Mutations in a minibinder against a Bacteroidota peptidase A2 domain-containing protein

The starting design was a 63-residue minibinder modelled against a peptidase A2 domain-containing protein from Bacteroidota. All structures and effects described here were predicted by computation and assessed at the interface; none was measured.

Target sequence: MKHKIPLHIIELEAQNFHVFVDMEINGTTCRLLVDTGASKTVFDAERVLRFVSEQKITSHESKSVGLGATNMETKAATIKNITAKKFKRKKMEVAILPLAHVNTTYAVLEIPEIDGVLGSDFLMKYRAVIDFGNAQLVLTKRK

Starting binder sequence: EIALMKAPDGVYFIFDGGRELQFETEEDLKEYIRKNYPEELAEKLVKAVESMRGMPLSIIFVN

Co-folded model of the target and the binder:
Amino acid sequence: MKHKIPLHIIELEAQNFHVFVDMEINGTTCRLLVDTGASKTVFDAERVLRFVSEQKITSHESKSVGLGATNMETKAATIKNITAKKFKRKKMEVAILPLAHVNTTYAVLEIPEIDGVLGSDFLMKYRAVIDFGNAQLVLTKRK
Amino acid sequence: EIALMKAPDGVYFIFDGGRELQFETEEDLKEYIRKNYPEELAEKLVKAVESMRGMPLSIIFVN
């Protein structure tokens, strides 16, 4: 089943276009950069708290690896009830990284801040088509 | 797991555990990687950094 979701396409400089999609997570609006250069979907370390509680950010696996240790795994969380138009996904695991530098860059350019980056994992899973001509993200969900 | 990022303004980052380090150029990040990681892992990280050339934003996770 195909779902067509509006994109916001913004030129930063010199034909450098960035592509954004708005989704909802638990009914809260979430702005994501659509990025084929990101291997995983990543949420900003501070802004992810709009969607999940802090105690759910570190997985049990991450805590057990870091028990009494000096090395911590990359943080992750499970986001729930992801929607855009009629597209629905109950949950997905996302990586967490500090994206403050990216958002500072966007703020200087008067571009709205992002909550995260929609990466290749999501785009491949839903056979995404980034349709620049119609300013839409086309997602295909298998039965 | 180590994450590498090239930000929209061309600044590079490495995230390793709780550490976040920033580099102004690709070469500076590659020099840091070669000095601070075992050779096999350093080669993977350097290749990942080099794959970011020409990309407006890139985030790659390496084991």
């Amino acid at each position: 089943m195909k779902h067509k979701i509006p994109l916001h396409i913004i030129e930063l400089e010199a034909q450098n276009f960035h592509v954004f999609v708005d989704m909802e997570i638990n009914g809260t609006t979430c702005r994501l950069l659509v990025d084929t250069g990101a291997s995983k979907t990543v949420f900003d370390a501070e802004r992810v708290l709009r969607f999940v509680s802090e105690q759910k950010i570190t997985s049990h696996e991450s805590k057990s690896v870091g028990l009494g240790a000096t090395n911590m795994e990359t943080k992750a969380a499970t986001i729930k009830n992801i929607t855009a138009k009629k597209f629905k996904r109950k949950k997905m695991e996302v990586a967490i990284l500090p994206l403050a530098h990216v958002n500072t860059t966007y703020a200087v350019l008067e571009i709205p801040e992002i909550d995260g980056v929609l990466g290749s994992d999501f785009l491949m899973k839903y056979r995404a088509v980034i349709d620049f001509g119609n300013a839409q993200l086309v997602l295909t969900k298998r039965k | 797991e180590i994450a590498l990022m090239k930000a929209p303004d061309g600044v590079y980052f490495i995230f390793d555990g709780g550490r976040e380090l920033q580099f102004e150029t690709e070469e500076d990040l590659k020099e840091y990687i070669r000095k601070n990681y075992p050779e096999e892992l350093a080669e993977k990280l350097v290749k990942a950094v080099e794959s970011m050339r020409g990309m407006p934003l890139s985030i790659i996770f390496v084991n």

The binder's fourth strand lay along a target loop, where I59 made backbone hydrogen bonds with target G37 and S39. Nearby, binder F61 rested against target K40, V42, A95 and L97, and binder E1 formed a salt bridge with target K40. The first two binder strands and their connecting loop covered target L97, P98 and the helix bearing H101, V102 and Y106. Each variant was made from the best design so far, called the reference, and compared with it.

Variant 1. V11K changed a valine in the binder's second strand that packed against target H101. Predicted affinity was essentially unchanged, and the mutation was not kept. The lysine only grazed H101, which suggested that the valine's contact contributed little.

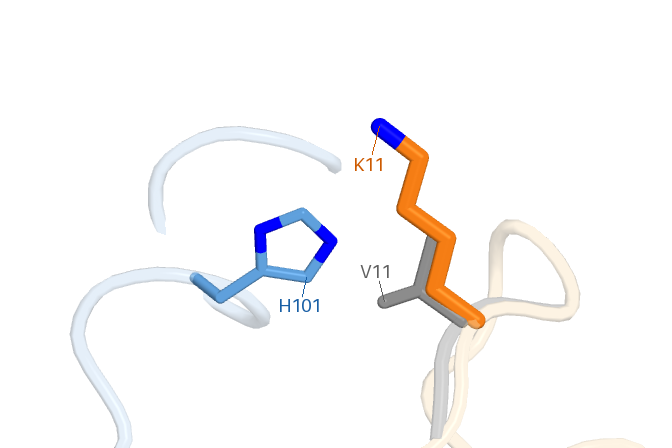
V11K beside target H101, with the old side chain in gray, the new one in orange and target residues in blue. These views use one predicted model apiece and draw its polar contacts as dashes; the discussion ignores those that don't recur across predictions.

Variant 2. S58P replaced a loop serine, just before the fourth strand, that hydrogen-bonded to the backbone of target G37. Predicted affinity rose, and this variant became the reference. The proline made little contact with G37, while binder M5 gained target L99 and binder P56 left target H18. Proline restricts backbone motion, so it may have held the loop in a shape suited to the adjoining strand pairing.

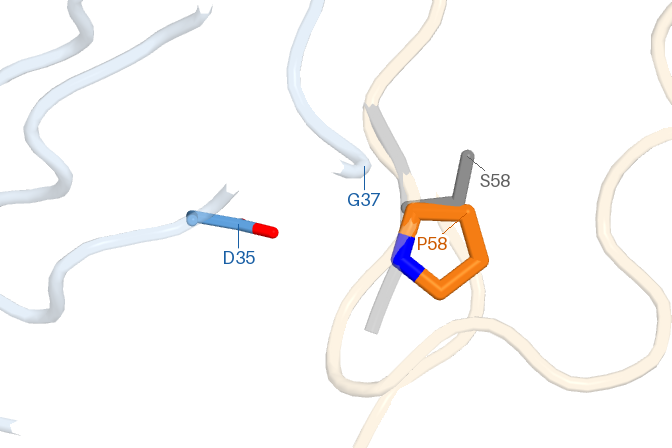
S58P with target D35 and G37.

Variant 3. I59T altered the fourth-strand residue that paired with target G37 and S39 and packed against target A38 and V117. The result was a large predicted loss. Threonine preserved the backbone bonds and the A38 contact but did not reach V117, and binder M5 lost target L99. A shorter, polar side chain probably filled this hydrophobic site poorly.

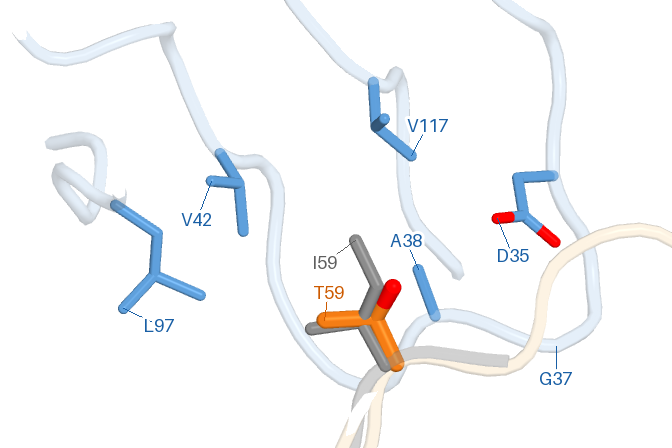
I59T among target G37, A38, V42, L97 and V117.

Variant 4. M5S shortened a first-strand methionine lying against target L99 and V102. Predicted affinity fell sharply. The serine gave up both contacts and hydrogen-bonded to target H101, which binder A7 now also touched. Binder D9 lost its hold on H101, and binder P8 lost target Y106. The new hydrogen bond apparently could not replace the methionine's nonpolar packing.

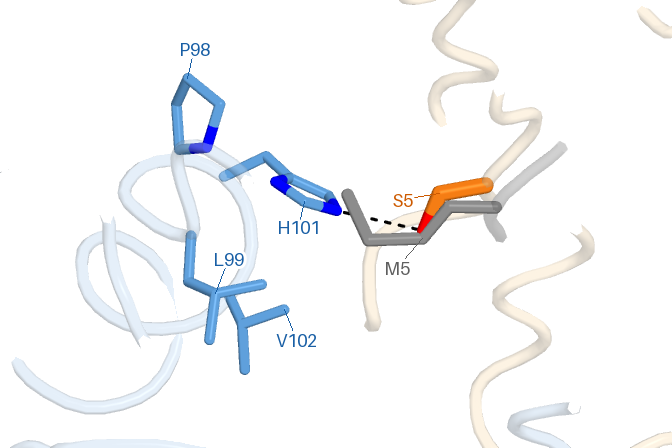
M5S with target P98, L99, H101 and V102.

Variant 5. D9E+P58Q changed two loop residues: the aspartate hydrogen-bonded to target H101 and the proline at the edge of target G37. The pair came out far behind in the prediction. The binder could not be placed reliably, so no new contacts could be read, and the loss could not be assigned to either mutation.

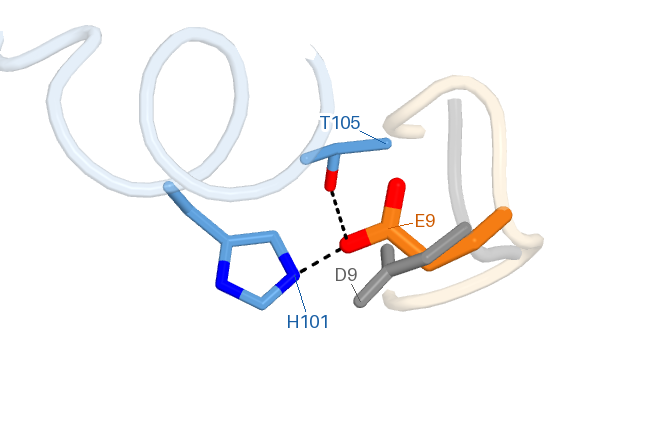
D9E near target H101 and T105.

Variant 6. E1R+L57F replaced the glutamate salt-bridged to target K40 and a loop leucine that touched target L33 and V102. Predicted affinity decreased. The arginine put a positive charge close to K40. The phenylalanine kept the leucine's contacts and added target D35, while binder M5 lost target L99. Charge repulsion and an aromatic ring against an acidic residue were both plausible costs.

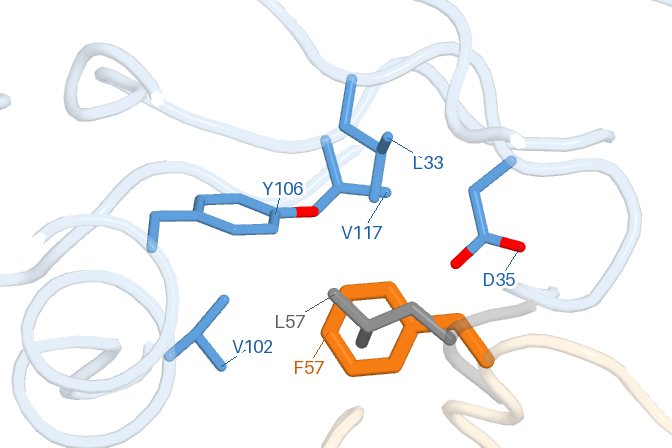
L57F among target L33, D35, V102 and Y106.

Variant 7. L57N+I60L changed the same leucine, on target L33 and V102, and a fourth-strand isoleucine that only brushed target G37 and S39. Predicted affinity increased, and both mutations entered the reference. N57 retained only L33, and L60 remained peripheral. Binder P56 now packed on target G37 and formed a backbone hydrogen bond with it, although binder M5 lost target L99 and binder F61 lost its backbone bond to S39. The loop may have settled more closely onto G37, but neither mutation was tested alone.

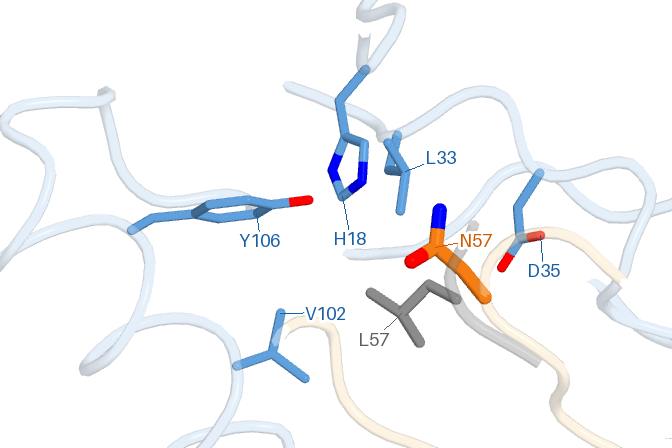
L57N with target H18, L33, D35 and V102.

Variant 8. D16S+N57Y replaced a second-strand aspartate that skimmed target T70 and the asparagine resting on target L33. Predicted affinity was much lower. S16 lay lightly against target M72, and the tyrosine hydrogen-bonded to target N16 and H18. Binder E1 and I2 gained contacts around target M72 and T74, but binder P56 lost its backbone bond to target G37. The bulky ring may have displaced the loop, though D16S could also have contributed.

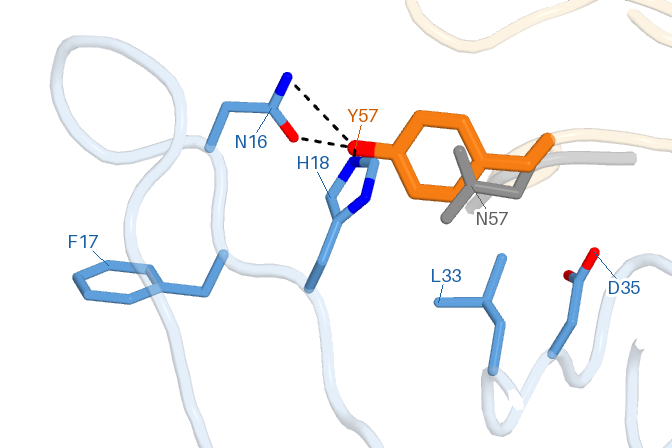
N57Y with target N16, F17, H18 and L33.

Variant 9. E1H+F61L changed the glutamate that engaged target K40 and T74 and the phenylalanine packed against target K40, V42, A95 and L97. This combination gave a predicted loss. The histidine made backbone bonds with target M72 and T74 but no salt bridge. The leucine gained a backbone bond to target S39 yet packed only on K40, and binder N57 hydrogen-bonded to target H18. The added bonds seemingly did not offset the lost charge pair and hydrophobic contacts.

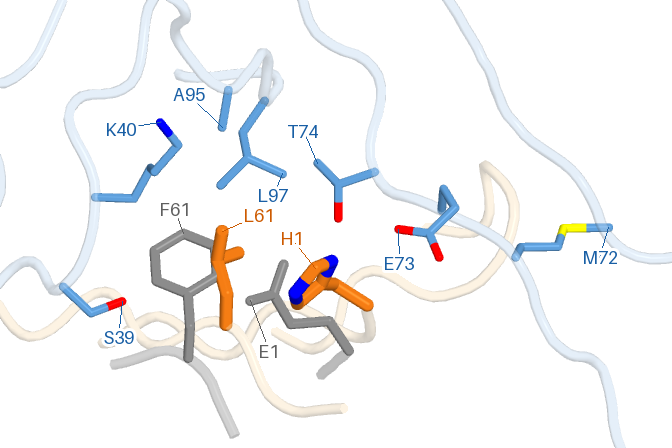
E1H+F61L with target S39, K40, M72, T74, A95 and L97.

Variant 10. F61L alone tested the phenylalanine spanning target K40, V42, A95 and L97. Predicted affinity fell. The leucine again lost V42, A95 and L97, and the same bonds to target S39 and H18 appeared. Binder E1 also lost its salt bridge, despite being unchanged. F61L was thus sufficient for a loss, probably because leucine was too small to cover this patch.

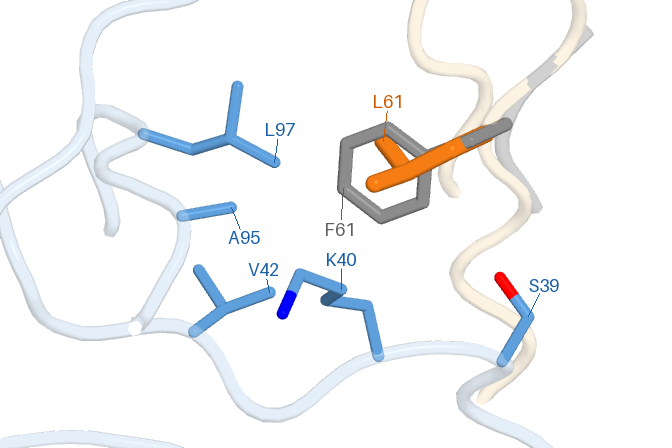
F61L with target S39, K40, V42, A95 and L97.

Variant 11. A3R+P8I replaced a first-strand alanine on target L97 and a loop proline set against target H18, V102 and Y106. The variant came out behind in the prediction. The arginine kept L97 and hydrogen-bonded to the backbone of target I96, while the isoleucine added target T105 to the proline's contacts. Binder L41 reached target V65, but binder F61 lost L97. Crowding at L97 or a less rigid loop could each have outweighed the additions.

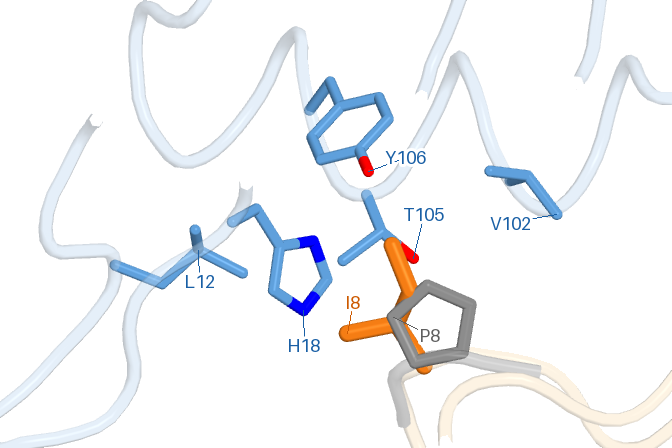
P8I among target H18, V102, T105 and Y106.

Variant 12. P56K changed the loop proline that packed on target T36 and G37 and shared a backbone bond with G37. Predicted affinity held about level, and the reference stayed as it was. The lysine kept that bond and hydrogen-bonded to target N16 and the backbone of target F17, while binder N57 moved from target L33 to H18. Polar contacts appeared to replace packing at roughly equal value.

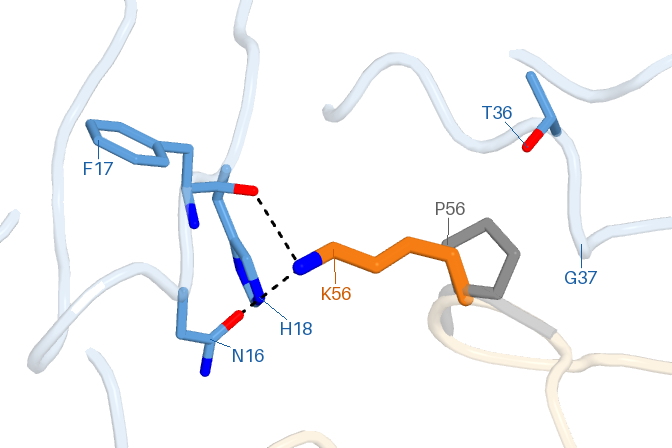
P56K with target N16, F17, T36 and G37.

Variant 13. F13E+E20F replaced a second-strand phenylalanine on target H101 and a third-strand glutamate that scarcely reached target P98. Predicted affinity was lower. E13 still lay against H101 and F20 packed on P98, but binder M5 lost target V102. A charge in place of the ring may have disturbed the neighbouring nonpolar packing, although the two mutations were not separated.

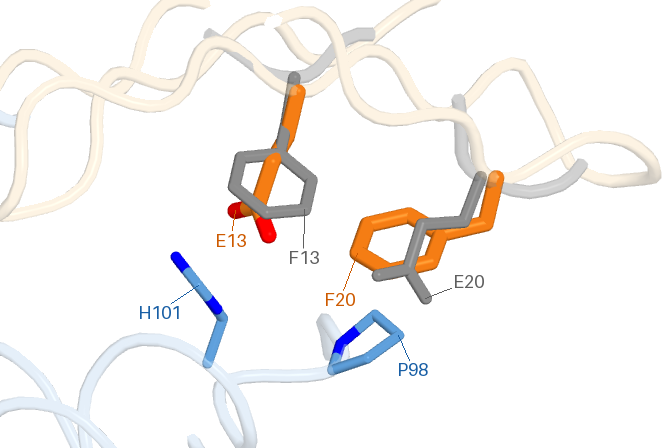
F13E+E20F with target P98 and H101.

Variant 14. G17S added a side chain at a loop glycine in slight contact with target M72. The prediction showed no clear change in affinity, and the mutation was not retained. The serine only brushed target N71 and M72, and binder E1 gained a hydrogen bond to target T74. This position probably lay too near the rim for a small substitution to matter.

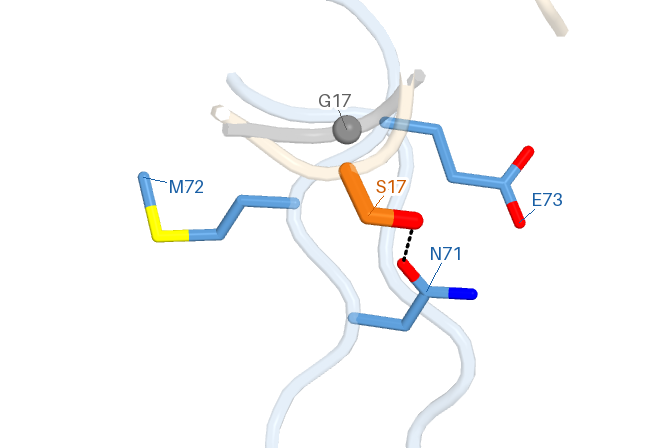
G17S near target N71, M72 and E73.

Variant 15. A3Q+M55G changed the alanine on target L97 and a loop methionine that grazed target G37. Predicted affinity decreased steeply. The glutamine still packed on L97, and the glycine made only faint contacts. Binder P56 shifted to target H18, L33 and D35, giving up its packing and backbone bond with G37, and binder N57 lost L33. Glycine's flexibility may have let the loop slip, but a cost from A3Q could not be excluded.

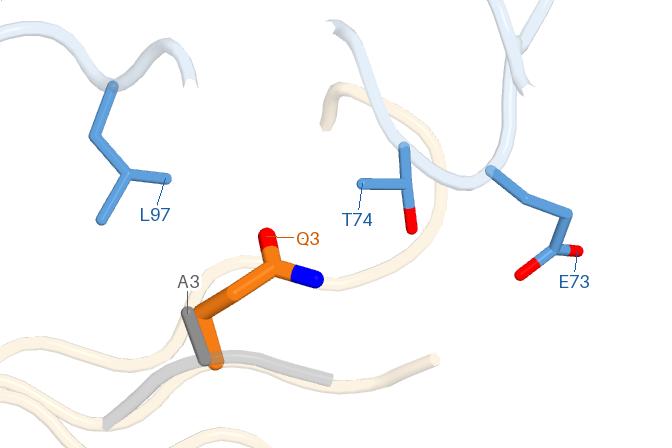
A3Q with target E73, T74 and L97.

Variant 16. N57I+P58S replaced the asparagine on target L33 and the proline bordering target G37. A predicted loss followed. The isoleucine packed on target L33, D35 and V102, the serine recovered its hydrogen bond to G37, and binder E1 gained one to target T74. However, binder P56 lost both its packing and its backbone bond with G37. The loop had returned to nearly its starting chemistry, which probably undid the earlier fit.

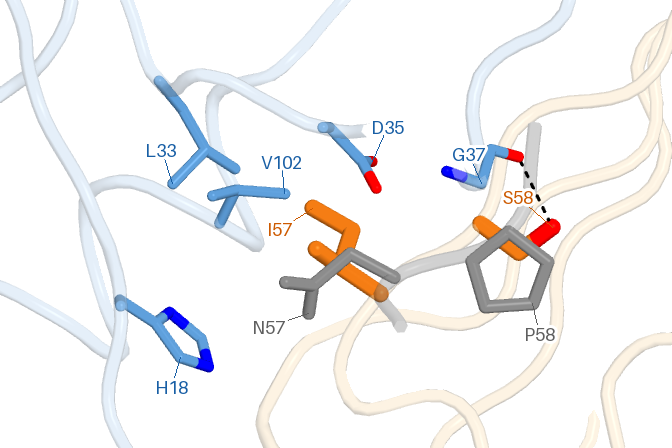
N57I+P58S with target L33, D35, G37 and V102.

Variant 17. I59P+L60F changed the isoleucine that paired with target G37 and S39 and packed on target A38 and V117, together with its peripheral neighbour. Predicted affinity fell heavily, and the model gave no dependable placement of the binder. Proline lacks the backbone NH used in strand pairing, making I59P the likelier cause, though this was not isolated.

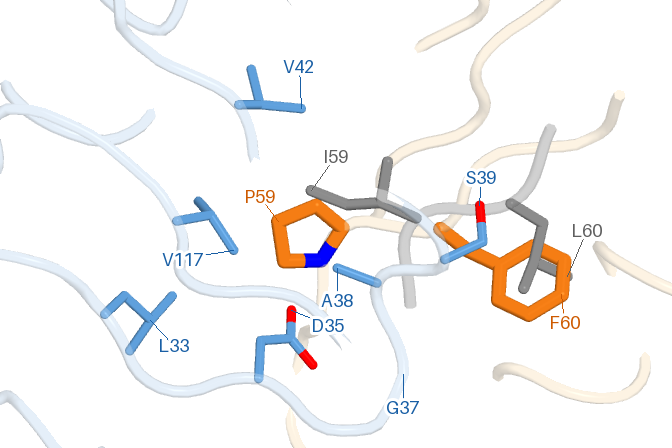
I59P+L60F with target G37, A38, S39, V42 and V117.

The best design was variant 7, carrying L57N+S58P+I60L. Its interface was modelled with confidence, and its predicted affinity was far higher than that of the starting design.

Final binder sequence: EIALMKAPDGVYFIFDGGRELQFETEEDLKEYIRKNYPEELAEKLVKAVESMRGMPNPILFVN

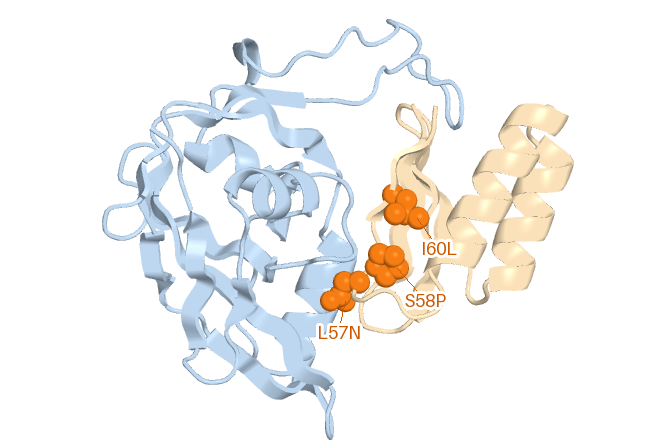
The final complex, with the target in pale blue, the binder in pale orange and the side chains that differ from the start as orange spheres.

Overall, the predictions favored a binder strand paired with target G37 and S39 and supported by well-filled hydrophobic sites. Single mutations gave the clearest evidence: isoleucine at binder position 59 against target A38 and V117, phenylalanine at 61 across target V42, A95 and L97, and methionine at 5 against target V102. Smaller or more polar replacements lowered predicted affinity at all three. The loop before that strand did best with proline at 58 and, in combination with L60, asparagine at 57, an arrangement in which the backbone of residue 56 bonded to target G37.

Paired mutations gave weaker support for keeping an acidic residue at binder position 1 near target K40, alanine at 3, proline at 8, aspartate at 9 and phenylalanine at 13. Positions 11, 17 and 56 each tolerated the one substitution tried. The predictions argued against proline within the pairing strand, a positive charge beside target K40, bulk at 57 or glycine at 55 (each seen only in a pair), and against trading the main hydrophobic contacts for extra hydrogen bonds.